Scientist: The target is a Pyronemataceae protein annotated as similar to the ankyrin repeat-containing protein YAR1, possibly just one domain of it: MTTTYTPATLSEEQIDDLLYFARAGETDDFLKTLEDIKTATKSNGIEILLATRDEHSSNSVLHMTAANGHLELTKKILSILPAPPTPDAVPFELLSQKNSGGNTPLHWAALNGHLEVVKILVMAANADPTITNNVGHDAVYEAQLNDKNDVVDWLLKHCDGLEEVVAGDLGEAEGAEASGDAEEEVETIDMDDEEAAREKLKQLAV

The starting nanobody, numbered sequentially along its chain, is: QVQLVESGGGLVQAEGSLRLSCLVSGDLSDFDSLGWYRQAPGKQREFVARIVLEDFLQYADSVRGRFTISKDNSKKTLYLQMGSLQPEDTAVYYCRLKKDGVYWGQGTQVTVSS

In silico complex, binder last:
Amino acid sequence: MTTTYTPATLSEEQIDDLLYFARAGETDDFLKTLEDIKTATKSNGIEILLATRDEHSSNSVLHMTAANGHLELTKKILSILPAPPTPDAVPFELLSQKNSGGNTPLHWAALNGHLEVVKILVMAANADPTITNNVGHDAVYEAQLNDKNDVVDWLLKHCDGLEEVVAGDLGEAEGAEASGDAEEEVETIDMDDEEAAREKLKQLAV
Amino acid sequence: QVQLVESGGGLVQAEGSLRLSCLVSGDLSDFDSLGWYRQAPGKQREFVARIVLEDFLQYADSVRGRFTISKDNSKKTLYLQMGSLQPEDTAVYYCRLKKDGVYWGQGTQVTVSS
């Protein structure tokens, strides 16, 4: 039997409240709000989390907690989601959801140097570190661009299919020829989520 | 090399309980994951319960609320307390450690009669 999850139908206020508490790392308020929404909508937690996407950035609650290093709330959200049924299973879809820049939650945790969040996303939820964003960068590349060496070292040691980008290649990709086993895409990526910052400024101006 | 030895399996009636043990020959510190998987005849091996990064517990939905995973570092032993057992829990249960590599035990048979 295949388990299929349909996103819940949520109000804008319900979505905004969950995203706000996820960004802020307010675990108790987040969980209370989630329970209130379950009652109001007759939906389960998985359906609610799937529906909770920022209108502009397409960030999910996992993007928010990962970007801001909220380890305990990340763990609580992972406890709600289906665990991978095998060690090499494809992760639950929320782990691979891309925001408007093509970044997964793992990209955000890695580029901001939140090592413990990186670890739990990979080890507990099979987050795929090989996914590339809209400029062709995986999570290791983003961590390298941001000098998050502990994240780079951990990902290279614990995950297959990753390759460290040599610093000279970042600025000179068009002249380099791949002689190794992997093909590289080298592009500069915006380190911050400017869309989330713009949303806060819009809210303050109103 | 790390070795894992499971014990505690057997035949039990439905609604019964069993506790599985997995003795680990190596150091239990600093592991990525340590847990239980099971395989029923003709089925793929499936996740049951695990401890990730020392303290994060995960359970398959089919066993949540009925099974409890724990470990005792001084005894180098992983446990699975199984309660409210049903015939569909019949399987070979395997201990798995991921650390500097992936290690599996040889398994212990659990048979739940109706």

All structures and binding outcomes here come from computation, not measurement.

What do V52P and R96N do in the first step?

Colleague: The binder's V52, in CDR2, rests against the target's M123 and A124, and R96, in CDR3, against its P87. The variant is predicted to bind more weakly. Proline keeps both contacts, but the shorter asparagine loses P87. That loss may be the cost, or proline may strain the loop.

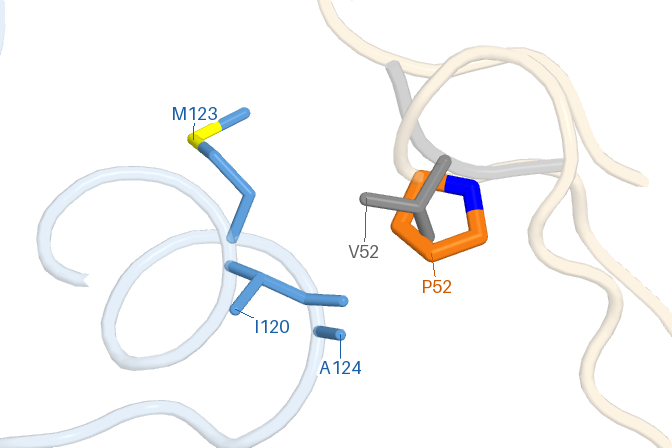
V52P near target I120, M123 and A124, with the old side chain gray, the new one orange and target residues blue. Here and below, any dashes link polar atoms that lie close in one sampled model; some don't hold up in repeat predictions, and the text doesn't count them.

Scientist: Back on the starting design, what about F56Q and Q58N?

Colleague: Both are in CDR2. F56 lies against target K75, L78, I120 and A124, while Q58 touches A124 and hydrogen-bonds to its backbone. Predicted binding is much weaker. Q56 loses L78, and N58 only grazes the target. In the binder's framework, Y37 leaves target P87 and F47 loses its backbone hydrogen bond to P85. Glutamine probably covers this greasy patch poorly, and asparagine may be too short for the bond.

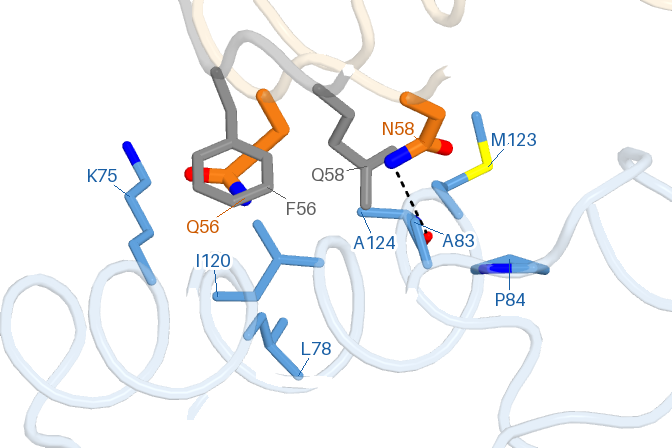
F56Q and Q58N with target K75, L78, I120, M123 and A124.

Scientist: And D32F with L53Y?

Colleague: D32, in CDR1, touches the target's M123, and L53, in CDR2, sits against its K119 and I120. This pair is predicted to bind far more weakly. F32 gives up M123 and merely brushes H158, while Y53 trades I120 for M123. The rings may fit these spots poorly.

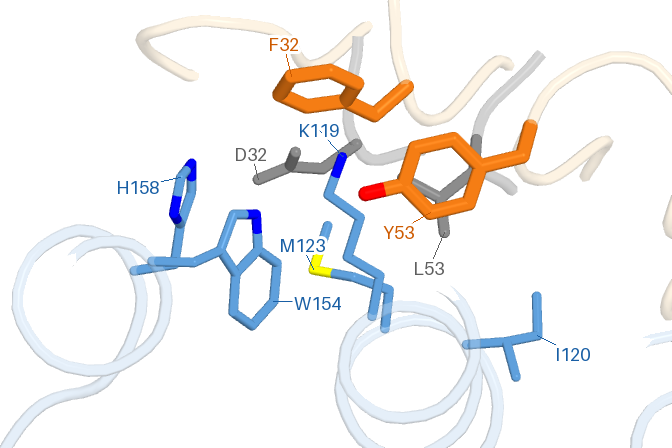
L53Y and D32F near target K119, I120, M123 and H158.

Scientist: What happens with K98G and D100I in CDR3?

Colleague: K98 only skims target M123 and H158, and D100 has no lasting contact. The variant is predicted to bind more tightly and becomes the running best. G98 makes no steady contact, but I100 settles against H158, and the binder's K99 now touches target M123 and hydrogen-bonds to N126. The binder's R50 moves its hydrogen bond from the backbone of target A124 to that of P84. Glycine's flexibility may let the loop sit closer, though either mutation could be responsible.

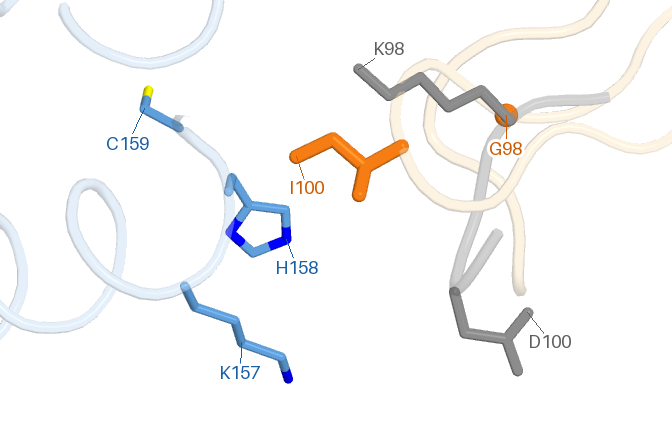
D100I and K98G near target K157, H158 and C159, with the old binder laid onto the new pose.

Scientist: With those carried forward, how do D32R and Q58T fare?

Colleague: D32 still touches target M123, and Q58 contacts A83 and A124, keeping its hydrogen bond. The prediction is much weaker binding. No reliable bound arrangement emerges, so contacts can't explain it. Threonine could simply be too short to do the glutamine's job.

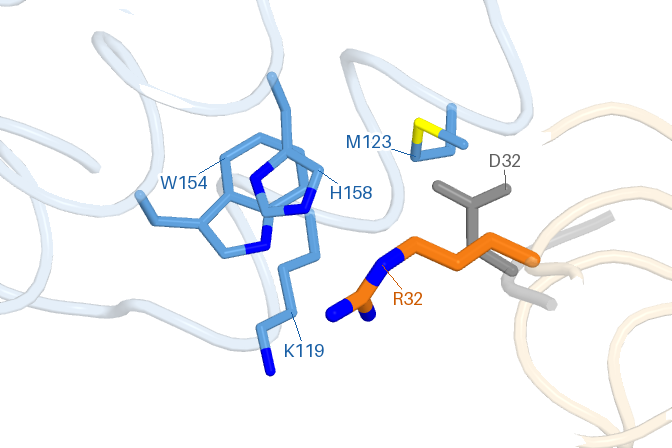
D32R with target K119, M123, W154 and H158.

Scientist: What about R50K and L53F, both in CDR2?

Colleague: R50 hydrogen-bonds to the backbone of target P84, and L53 lies on K119 and I120. Together the mutations are predicted to weaken binding. K50 bonds to the M123 backbone instead and touches A124, while F53 adds M123 to leucine's contacts. The binder's D32 and K99 both lose M123, and K99 loses N126, so the ring may be displacing its neighbours.

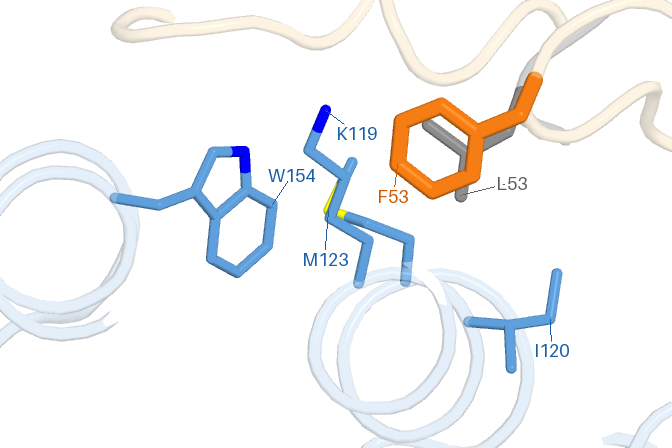
L53F beside target K119, I120, M123 and W154.

Scientist: Suppose the mutations are F31Y and I100K.

Colleague: F31, in CDR1, has no steady contact, and I100 leans on the target's H158. This design is expected to bind more weakly than the running best. Y31 stays off the target, and K100 lies against target K157, where like charges may repel. The binder's K99 also loses M123 and N126, and new hydrogen bonds from D32 and R50 apparently don't compensate.

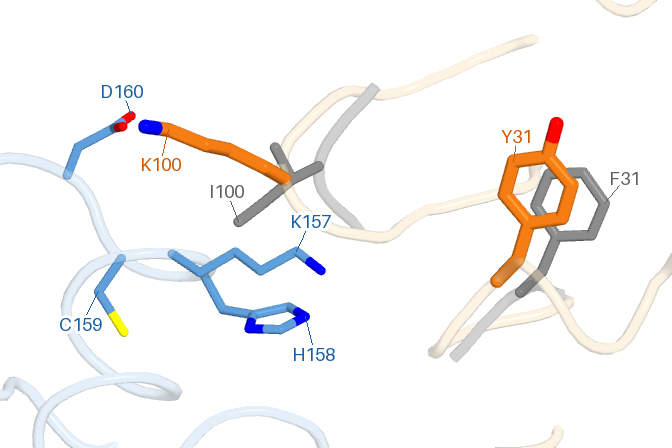
I100K and F31Y with target K157, H158, C159 and D160.

Scientist: How does R50L do alongside Q58Y?

Colleague: These replace two residues that hydrogen-bond to the target's backbone, R50 at P84 and Q58 at A124. The variant is predicted to bind much more weakly. The binder shifts, with L50 hardly reaching target M123 and Y58 lying on A83, P84 and A124. Neither bond survives, and CDR3 loses M123, N126 and H158. Tyrosine's bulk may force the shift.

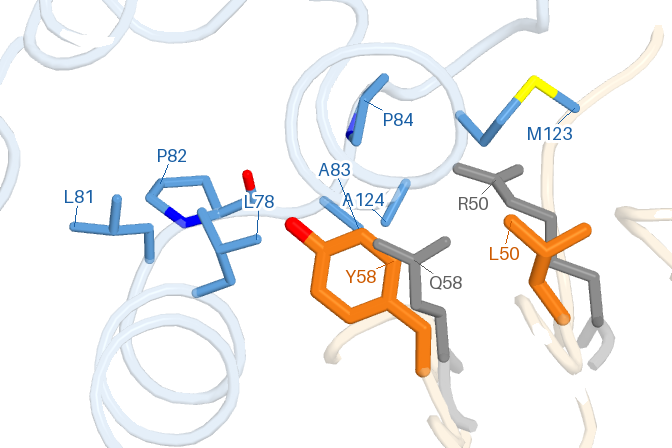
Q58Y and R50L near target A83, P84, M123 and A124.

Scientist: And L53V with I100K?

Colleague: L53 covers target K119 and I120, and I100 touches H158. Weaker binding is predicted. V53 keeps both contacts and adds target K75, including a hydrogen bond from its own backbone, while the binder's D32 forms a salt bridge with K119. However, the binder moves, loosening its hold on the target's A83–P85 stretch, and K100 again sits near K157. Repulsion there plausibly contributes.

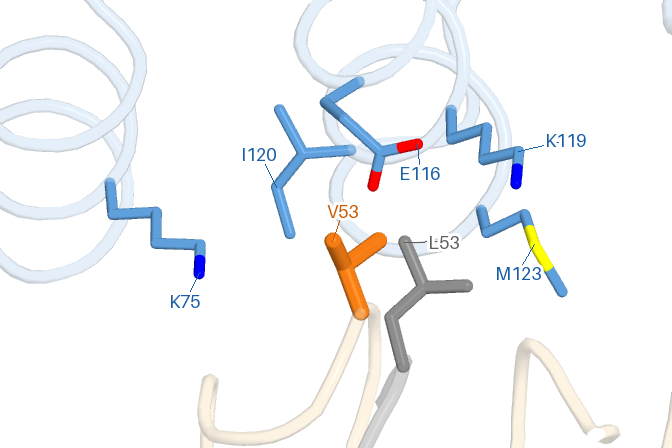
L53V among target K75, E116, K119, I120 and M123.

Scientist: What if those positions get L53F and I100L?

Colleague: The same contacts are at stake, target K119 and I120 for L53 and H158 for I100. The pair is predicted to bind more weakly. Both new residues touch more, F53 adding M123 and L100 adding K157, but the binder's K99 loses M123 and N126. Extra hydrophobic contact need not mean a better fit.

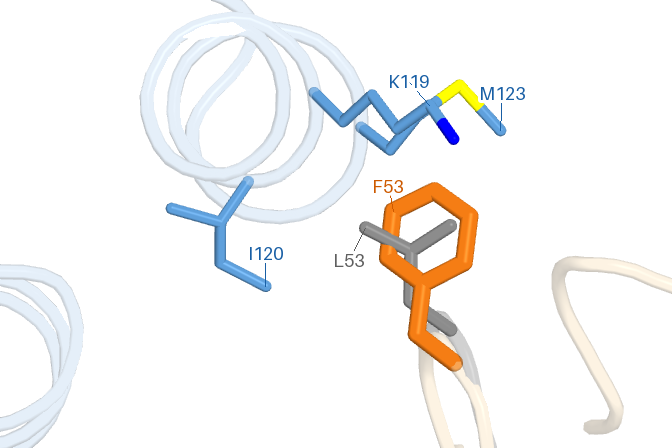
L53F against target K119, I120 and M123.

Scientist: What do L53Q and F56D give?

Colleague: Between them, L53 and F56 cover target K75, L78, K119, I120 and A124. Binding is predicted to be far weaker, and the variant finds no dependable placement. Presumably polar and charged groups suit this largely nonpolar surface badly, since burying them means stripping away their water.

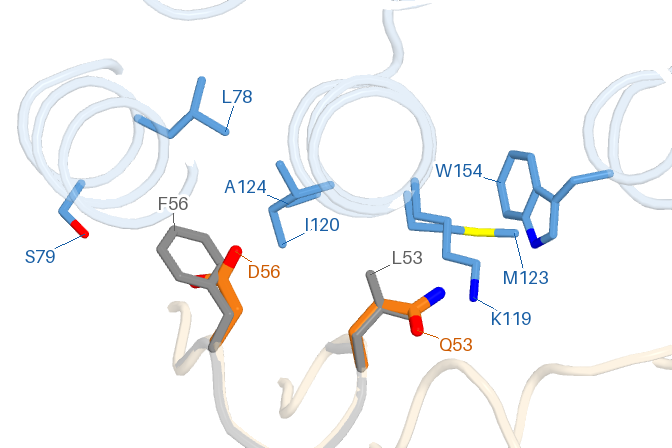
F56D and L53Q near target L78, K119, I120 and A124, with the variant laid onto the earlier design's pose.

Scientist: How about D32T with L53F?

Colleague: D32 touches target M123, and L53 touches K119 and I120. This combination is predicted to bind much more weakly. T32 keeps M123 and F53 reaches it too, while the binder's K99 loses M123 and N126, and I100 loses H158. As in the other L53F variants, the ring may crowd the area around M123, though the contacts don't explain the size of the drop.

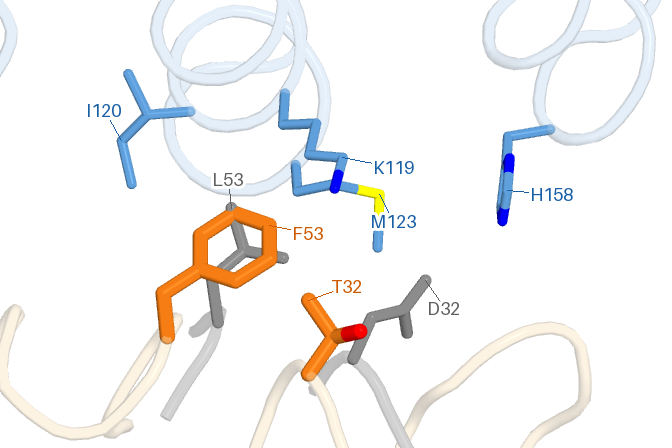
L53F and D32T with target K119, I120, M123 and H158.

Scientist: What comes of F56Y and K99T?

Colleague: F56 sits on target K75, L78, I120 and A124. K99, in CDR3, touches M123 and hydrogen-bonds to N126 and the V122 backbone. Much weaker binding is expected. Y56 gains a hydrogen bond to the backbone of target S79 but loses L78, T99 scarcely reaches the target, and the binder shifts. Even one added hydroxyl may unseat the ring, although the lost lysine bonds could also matter.

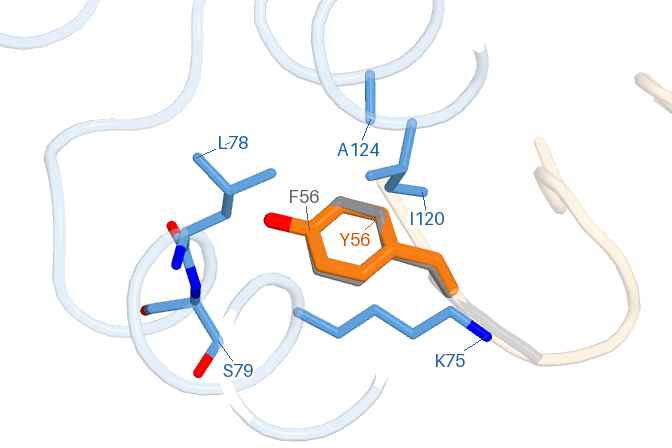
F56Y near target K75, L78, S79, I120 and A124, with the old binder laid onto the new pose.

Scientist: And D32L with G98R?

Colleague: D32 touches the target's M123, while G98 makes no steady contact. The variant is predicted to bind more tightly, making it the running best. L32 lies against both M123 and H158, and R98 runs along M123 and hydrogen-bonds to the H158 backbone. Leucine probably suits the methionine better than a charged aspartate does, and arginine offers a long stem with a polar tip. The binder's K99 loses M123 and N126 here too, so those contacts seem replaceable.

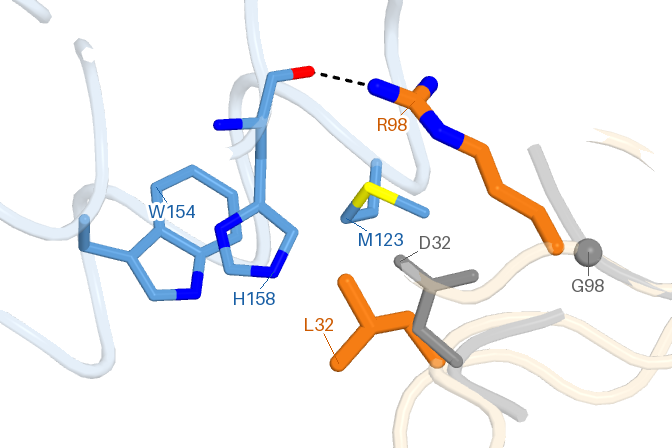
D32L and G98R with target M123, W154 and H158.

Scientist: Building on that, what do R50S and I100D do?

Colleague: R50 now hydrogen-bonds to the backbones of target M123 and A124, and I100 touches K157. Predicted binding is tighter, so both mutations are kept. Neither S50 nor D100 contacts the target steadily, and the only gain is the binder's F47 meeting target A83. The contacts don't really explain this outcome. Serine may relieve crowding, or the reduced positive charge may suit the nearby target lysines.

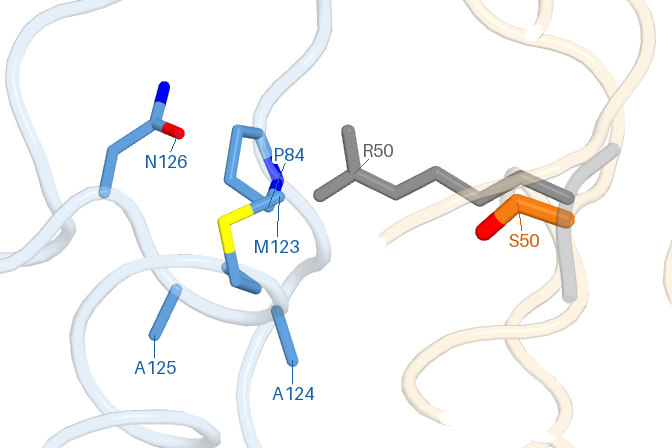
R50S near target P84, M123, A124, A125 and N126.

Scientist: Which design is best overall?

Colleague: That last one, which has a confidently modelled interface and is predicted to bind far more tightly than the start. Its net changes are D32L, R50S and K98R: QVQLVESGGGLVQAEGSLRLSCLVSGDLSDFLSLGWYRQAPGKQREFVASIVLEDFLQYADSVRGRFTISKDNSKKTLYLQMGSLQPEDTAVYYCRLRKDGVYWGQGTQVTVSS

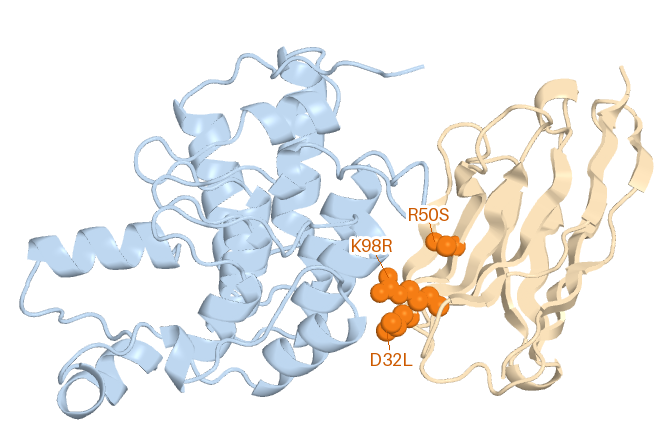
The final complex, with the target pale blue, the binder pale orange and side chains that differ from the start as orange spheres.

Scientist: So what does this target want from a binder?

Colleague: The predictions favor nonpolar cover for its helices, with the binder's F56 on target L78, I120 and A124, L53 on K119 and I120, and V52 on I120, M123 and A124. Around these, the binder's D55 forms a salt bridge with target K75, and Q58 reaches the A124 backbone. The binder's F47, Y37 and R96 hold the target's proline-rich loop from A83 to P87.

At target M123 and H158, the favored pairing is a leucine at binder position 32, which also touches W154, and an arginine at 98. Binder positions 50 and 100 need no direct contact, and serine and aspartate serve there.

The predictions argue against rings at binder position 53, polar groups at 56, replacing Q58, and a lysine at 100 beside target K157. Because the mutations always come in pairs, each single-position preference remains an inference.